# Editing a nanobody against a Eubacteriales DNA packaging protein

A tryptophan in a helix of the target, a DNA packaging protein from Eubacteriales, was the landmark of the modelled site, where side chains from two nanobody loops lay against it. All structures here were computed, and so was every verdict on whether an edit strengthened, weakened or maintained binding; nothing was measured.

Target sequence: MIITLEEAKNLLRVDFEEDNGLIQTLINTIPQYLENKTGRPWDTDVINPLVKTLAGFLLKSWYDGSTPQLEKTIENIIATLTPMAR

Starting nanobody sequence: DVQLVESGGGLVQPGGSLRLSCAASGRTVIPPVMGWFRQAPGKAREFVVAIQGRSRKYDAVSLEGRFTISRDNAKNTVYLQINSLRPEDTAVYYCASSNTVIEAGEDFEGAADYWGQGTLVTVSS

Predicted complex (target, then binder):
Amino acid sequence: MIITLEEAKNLLRVDFEEDNGLIQTLINTIPQYLENKTGRPWDTDVINPLVKTLAGFLLKSWYDGSTPQLEKTIENIIATLTPMAR
Amino acid sequence: DVQLVESGGGLVQPGGSLRLSCAASGRTVIPPVMGWFRQAPGKAREFVVAIQGRSRKYDAVSLEGRFTISRDNAKNTVYLQINSLRPEDTAVYYCASSNTVIEAGEDFEGAADYWGQGTLVTVSS
């Protein structure tokens, strides 16, 4: 588990419950998204702190919309993770 | 599976407005992406607008912002507000959803997993 619903809601500053289903759906997308981008799974071992940070940025981007700066940050972190994939 | 049911189509005059609805039903989870496509007679289906998450929106540039999507997650429903209607907007409008997010450089049509049956919008001249 890269990020829990409670962690995600705290990061997104969501204090209501009506979006819990949507947020959980986005959380469930993260593992396959990262595997597709980097060529390995990131949810089968101890969670890399950079991966958890990236998950937070992905959720912000997917849930509330993004900015050019956020998209660049996401791209840079993915680029950092890719050489670490074996 | 997710079932999508569109409603709200009909006959409108040029310059008018119309609001379409798409109710999603099925197993459990609100789809991360929902959106709208349209197909005019004799033309290929084309992307109109999509929403990802709560408020991340994607519009077809050629539609000049006349098409606005919104969603109500409590009802698992998306809406398409069509303003300043033109005769070329006459088409069957389809709701679609995806179990995954839209990737950079990817269009929603390639990611859509479920499609509704469509609702006809006719704009008379």
């Amino acid at each position: 588990m890269i990020i829990t619903l409670e962690e995600a809601k705290n990061l997104l500053r969501v204090d209501f419950e009506e979006d819990n289903g949507l947020i959980q759906t986005l959380i469930n997308t993260i593992p396959q998204y990262l595997e597709n981008k980097t060529g390995r799974p990131w949810d089968t071992d101890v969670i890399n702190p950079l991966v958890k940070t990236l998950a937070g940025f992905l959720l912000k981007s997917w849930y509330d919309g993004s900015t050019p700066q956020l998209e660049k940050t996401i791209e840079n972190i993915i680029a950092t993770l890719t050489p670490m994939a074996r | 599976d997710v079932q999508l049911v569109e409603s709200g189509g009909g006959l409108v005059q040029p310059g008018g407005s119309l609001r379409l609805s798409c109710a999603a039903s099925g197993r459990t989870v609100i789809p991360p992406v929902m959106g709208w496509f349209r197909q005019a007679p004799g033309k290929a289906r084309e992307f109109v607008v999509a929403i990802q998450g709560r408020s991340r929106k994607y519009d077809a540039v050629s539609l000049e912002g006349r098409f606005t999507i919104s969603r109500d997650n409590a009802k698992n429903t998306v809406y398409l507000q069509i303003n300043s209607l033109r005769p070329e907007d006459t088409a069957v409008y389809y709701c679609a959803s995806s179990n995954t997010v839209i990737e950079a450089g990817e269009d929603f049509e390639g990611a859509a997993d479920y499609w509704g049956q469509g609702t006809l919008v006719t704009v008379s001249s």

Residues are numbered sequentially along each chain, not by an antibody scheme. At the start, the binder's CDR1 loop lay against target Leu22 and Thr25, CDR2 followed the stretch from Ser61 to Gly65, and CDR3 reached Thr29, Tyr33, Lys37 and the tryptophan, Trp62. Each variant was made from, and compared with, the best design so far, called the reference. All edits were in the binder.

1. Q52E+V101P+E103D changed Gln52, which rested on target Trp62; Val101, which touched Thr29, Tyr33 and Trp62; and Glu103, which met Tyr33 and formed a salt bridge with Lys37. The variant was a poorer predicted binder. It could not be placed reliably on the target. A charge beside the tryptophan, a constrained backbone or a shorter reach toward the lysine could each have contributed.

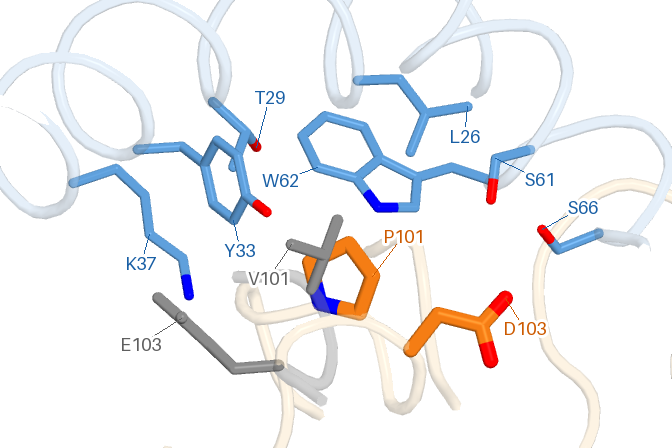
V101P and E103D near target Thr29, Tyr33, Lys37 and Trp62, with old side chains gray, new ones orange and target residues blue. Each close-up shows one of several predicted models, with close polar atoms joined by dashes; the text goes by what most predictions agree on, which may be fewer bonds.

2. Q52V put a small hydrophobic side chain where glutamine had touched target Trp62. Predicted binding was essentially unchanged, and the reference stayed. Valine kept that contact, and binder Pro32 reached target Thr29. Binder Arg54 rearranged its hydrogen bonds, while Ser55 lost those to target Tyr63 and Asp64, so gains and losses may have cancelled.

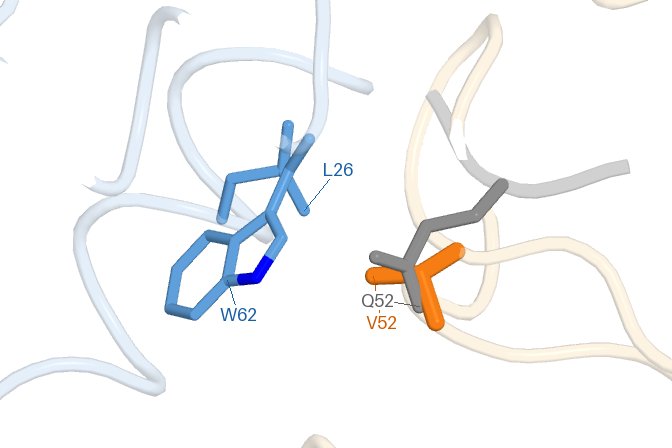
Q52V beside target Leu26 and Trp62.

3. Q52V+G53W+R56Y combined that valine with two aromatic residues. Gly53 had only grazed target Leu22, Trp62 and Tyr63, whereas Arg56 had hydrogen-bonded to Ser61, touched Gly65 and paired with Glu71. The combination was expected to hurt binding greatly. No dependable pose emerged, with crowding at 53 and the missing charge at 56 both plausible causes.

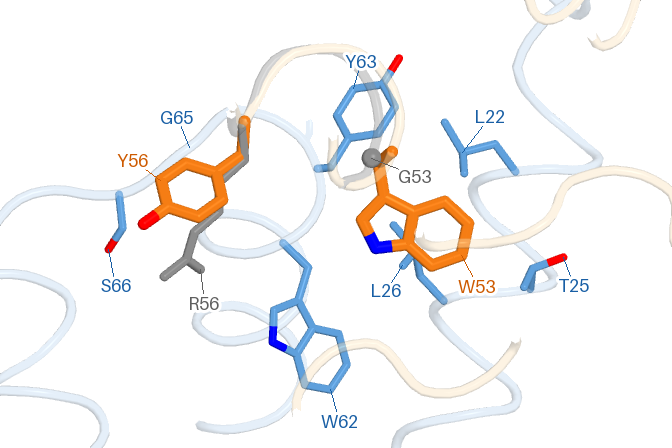
R56Y and G53W, overlaid on the reference pose, near target Leu22, Trp62, Tyr63 and Gly65.

4. G53D+R54G+V101S altered the same glycine, the valine against target Trp62, and Arg54, which held target Tyr63 through packing and a backbone hydrogen bond and paired with Asp64. Binding was predicted to weaken sharply. The complex was too uncertain to interpret, though the edits probably removed useful packing while setting a charge among hydrophobic groups.

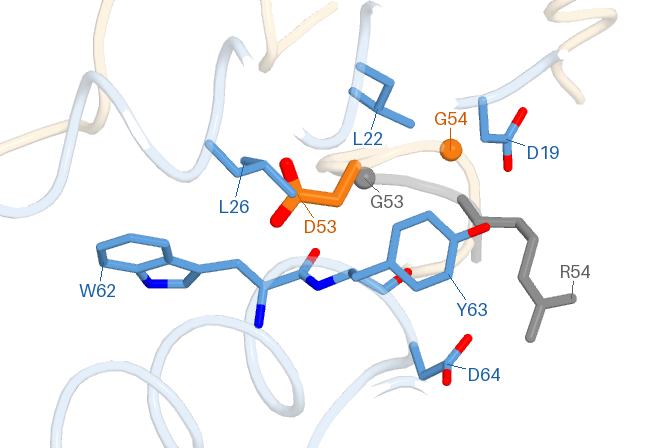
R54G and G53D, overlaid on the reference pose, near target Leu22, Trp62, Tyr63 and Asp64.

5. G53S+S55D+N99E again replaced the glycine, along with Ser55, which hydrogen-bonded to the backbone of target Tyr63 and Asp64, and Asn99, which brushed Thr29. This was a much poorer predicted binder, with no trustworthy placement. Binder Asp55 may have repelled target Asp64, but its effect could not be separated from the others.

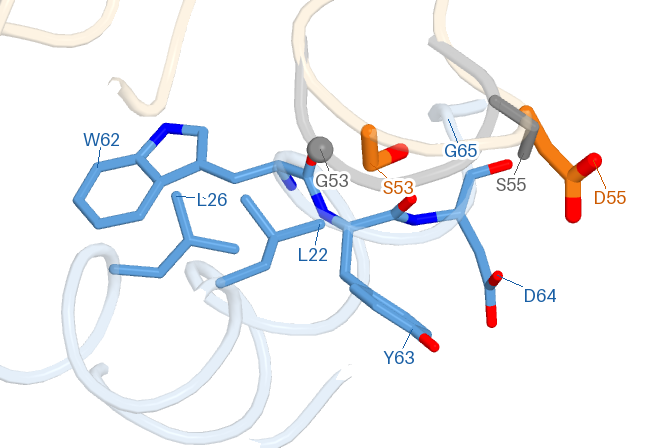
G53S and S55D, overlaid on the reference pose, near target Trp62, Tyr63 and Asp64.

6. R54P exchanged the arginine that engaged target Tyr63 and Asp64 for proline. The edit was expected to hurt badly, and the modelling did not settle on a complex. Proline lacks both a positive charge and a backbone NH, and its ring restricts the chain, so it probably disturbed the fit of CDR2 along the target backbone.

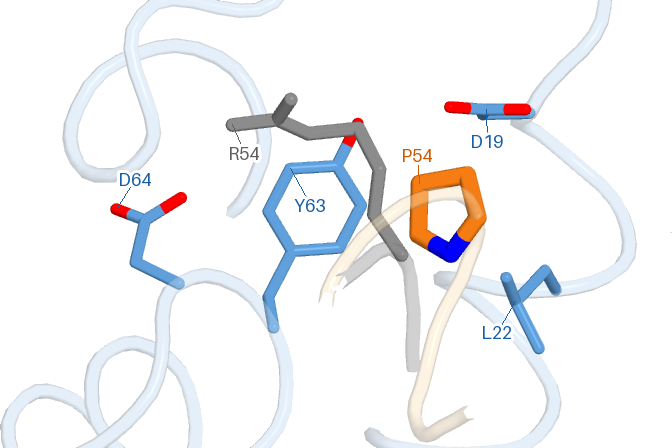
R54P with target Asp19, Leu22, Tyr63 and Asp64.

7. V101Y enlarged the residue nestled among target Thr29, Tyr33 and Trp62. It was predicted to weaken binding severely. No new contacts could be assigned reliably, but a space that suited valine was probably too small for a tyrosine ring, even with aromatic neighbours.

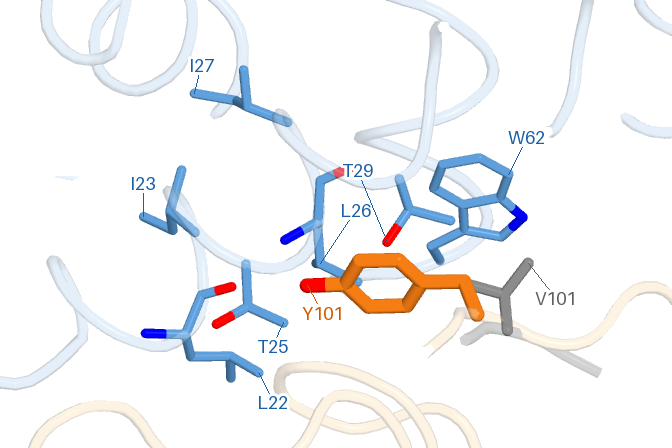
V101Y, overlaid on the reference pose, near target Thr25, Leu26, Thr29 and Trp62.

8. G53M added a long, flexible side chain where glycine had skimmed target Leu22, Trp62 and Tyr63. The result was a far poorer predicted binder, lacking a credible pose. Glycine's light contact need not have meant spare room: it may have allowed a close approach, or a backbone turn that other residues adopt poorly.

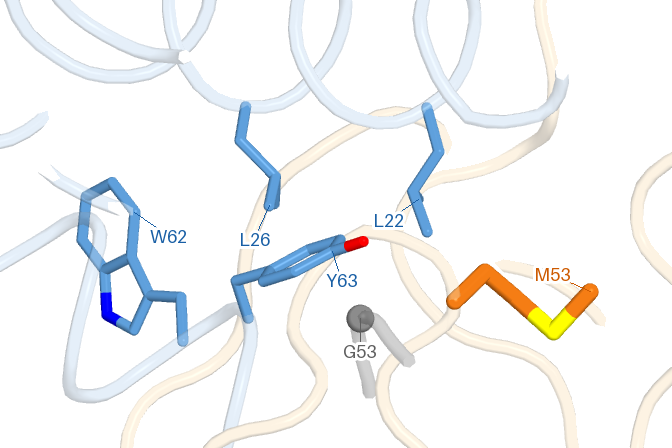
G53M, overlaid on the reference pose, among target Leu22, Leu26, Trp62 and Tyr63.

9. I30H changed a CDR1 residue that leaned on target Leu22 and hydrogen-bonded through its backbone to Thr25. The edit was expected to help, and the variant became the reference. Histidine kept both contacts and added target Gly21, while binder Pro32 reached target Leu26 and framework Arg71 reached target Leu22. The flat ring may have suited the helix surface left open by Gly21.

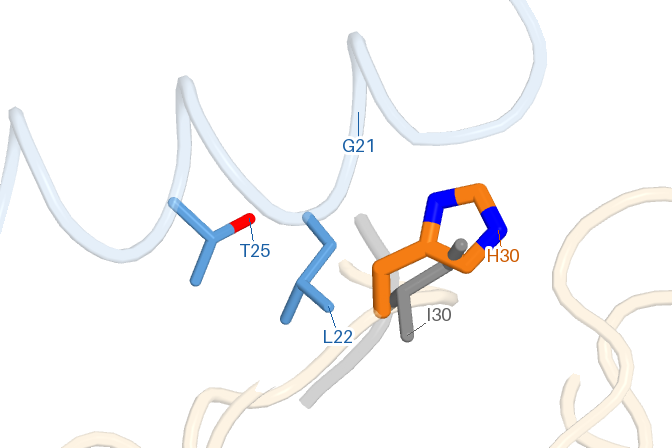
I30H beside target Gly21, Leu22 and Thr25.

10. Q52L+A104K+D107E replaced the glutamine on target Trp62 and two CDR3 residues with no persistent target contact. Together they were predicted to strengthen binding, and all three were carried forward. Leu52 lay against Trp62, Lys104 and Glu107 still made no lasting contact, and binder Glu103 lost its packing against target Tyr33. A better hydrophobic match to the tryptophan was plausible, although this variant did not isolate it.

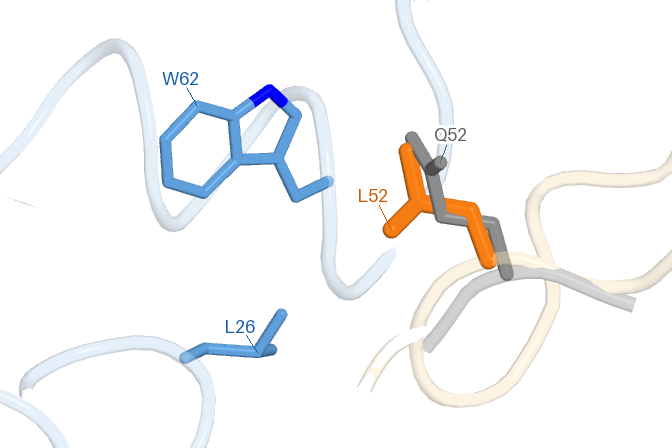
Q52L beside target Leu26 and Trp62.

11. S55R placed a long, positive side chain where serine had hydrogen-bonded to the backbone of target Tyr63 and Asp64. The variant was a better predicted binder and became the reference. Arg55 kept the Tyr63 bond and both packed against Asp64 and formed a salt bridge with it. Binder Arg54 switched its salt bridge from Asp64 to target Asp19, and framework Asn73 gained contact with target Leu22. Giving each aspartate its own arginine probably explained the gain.

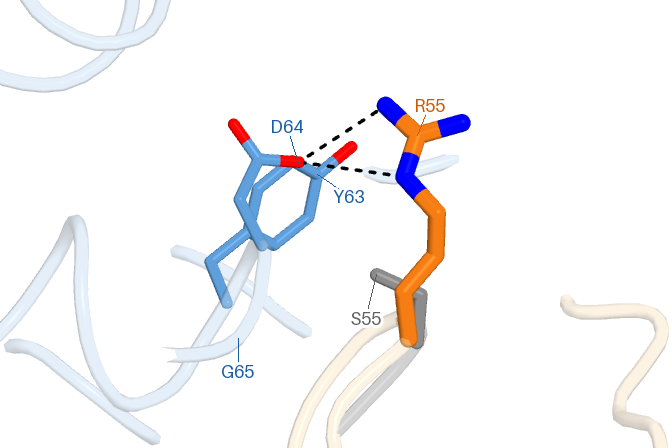
S55R with target Tyr63, Asp64 and Gly65.

12. H30I+L52Q+R55S restored three starting residues, removing the histidine on target Gly21 and Leu22, the leucine on Trp62 and the arginine paired with Asp64. Binding was predicted to weaken greatly. Gln52 only brushed Trp62 and Tyr63, Ser55 offered no salt bridge, and binder Pro32 and Arg71 lost target Leu26 and Leu22, respectively. The three positions evidently mattered as a group. Ile30 also touched Gly21 here, so that contact alone did not explain histidine's earlier advantage.

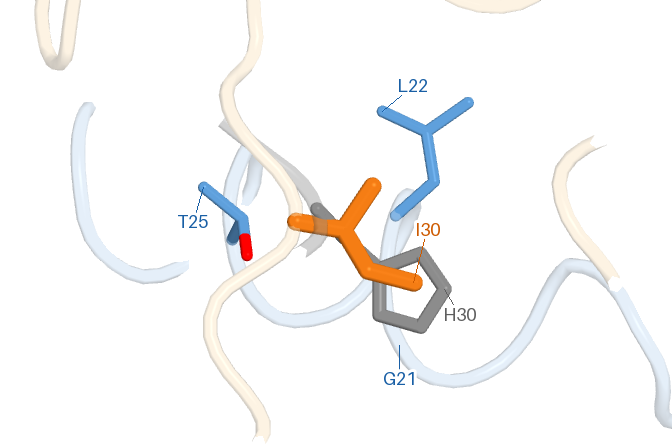
H30I beside target Gly21, Leu22 and Thr25.

13. L52T made the residue on target Trp62 shorter and more polar. This was expected to hurt considerably. Threonine held no consistent contact and the nanobody shifted, with binder Pro32 leaving target Leu26 and binder Asn73 leaving target Leu22. Leucine may therefore have helped to seat the wider interface.

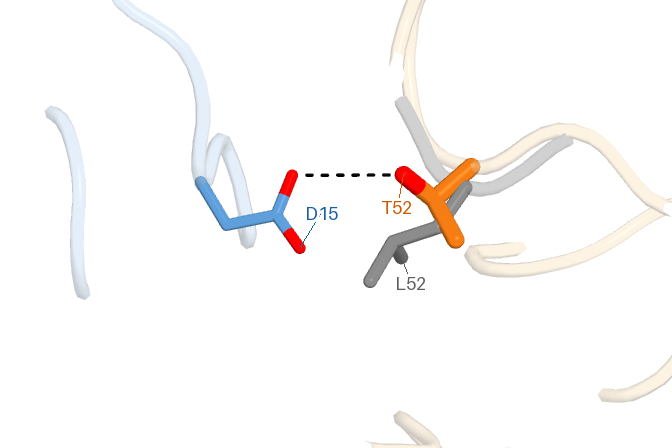
L52T, with the reference binder overlaid on the variant's pose, and target Asp15.

14. G53Y introduced an aromatic ring where glycine lightly touched target Leu22, Leu26, Trp62 and Tyr63. The variant was a much poorer predicted binder, and its position on the target was unresolved. As with methionine, the likely problem was too little room or a strained loop.

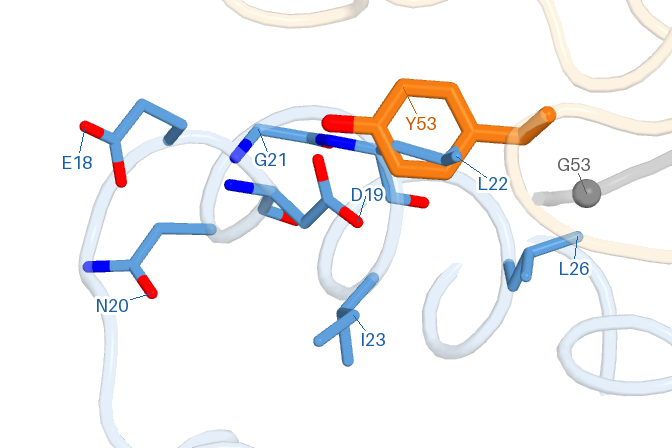
G53Y, overlaid on the reference pose, near target Asp19, Leu22 and Leu26.

15. L52I swapped the leucine against target Trp62 for its isomer. The swap was predicted to weaken binding. Isoleucine still touched Trp62, but binder Pro32 lost target Leu26. Since size and hydrophobicity hardly changed, branching closer to the backbone probably gave a less suitable shape.

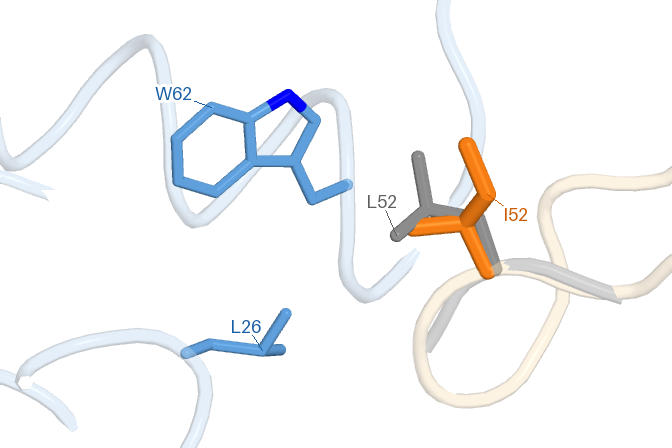
L52I beside target Leu26 and Trp62.

16. R54G removed the side chain that paired with target Asp19 and lay against Tyr63, at a residue whose backbone also bonded to Tyr63. It was expected to hurt substantially. Glycine made only a backbone hydrogen bond to target Trp62. Binder Pro32 traded target Leu26 for Thr29, and binder Arg56 lost target Gly65. Both the missing interactions and a looser loop could have been responsible.

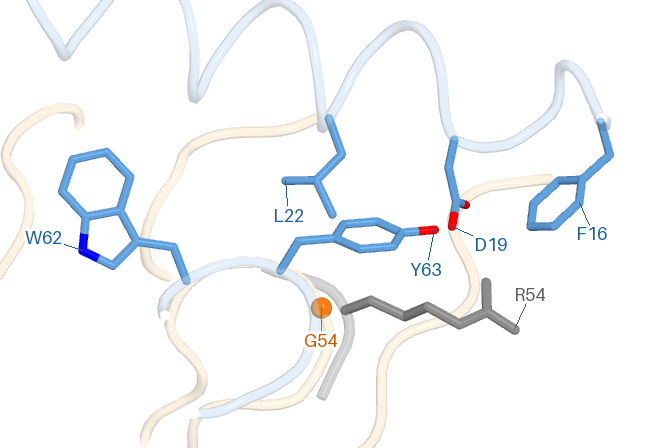
R54G with target Phe16, Asp19, Trp62 and Tyr63.

17. L52S put a small hydroxyl-bearing residue in place of the leucine on target Trp62. This gave a far poorer predicted binder, for which no reliable complex was found. Like threonine, serine was probably too short and polar to cover the tryptophan.

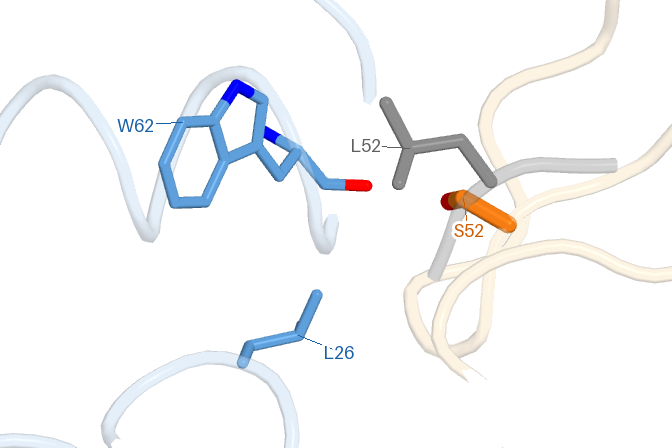
L52S, overlaid on the reference pose, beside target Leu26 and Trp62.

The best design overall was variant 11, which carried I30H+Q52L+S55R+A104K+D107E. It was a far better predicted binder than the starting nanobody, and its interface was modelled with confidence.

Final nanobody sequence: DVQLVESGGGLVQPGGSLRLSCAASGRTVHPPVMGWFRQAPGKAREFVVAILGRRRKYDAVSLEGRFTISRDNAKNTVYLQINSLRPEDTAVYYCASSNTVIEKGEEFEGAADYWGQGTLVTVSS

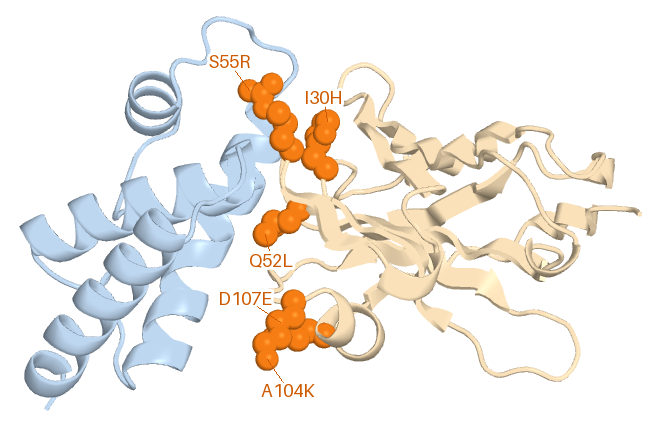
The whole final complex, with the target pale blue, the binder pale orange and side chains that differ from the start as orange spheres.

For this target, the predictions favored closely fitted hydrophobic contact with Trp62, bordered by complementary charges. In the binder's CDR2, that meant leucine at 52, glycine at 53, and arginines at 54 and 55 to pair with target Asp19 and Asp64 while their backbones bonded to Tyr63. Histidine was preferred to isoleucine at binder position 30, against the helix bearing Leu22, and compact valine to tyrosine at 101.

The best model also kept binder Pro32 against target Thr25 and Leu26, framework Arg71 and Asn73 against target Leu22, and salt bridges from binder Arg56 and Glu103 to target Glu71 and Lys37, though none of these residues was edited alone. The predictions argued against bulk at 53 or 101, against proline or glycine at 54, and against replacing Leu52 with a small polar residue or even isoleucine. New acidic residues in CDR2 also looked unfavorable, but appeared only alongside other edits.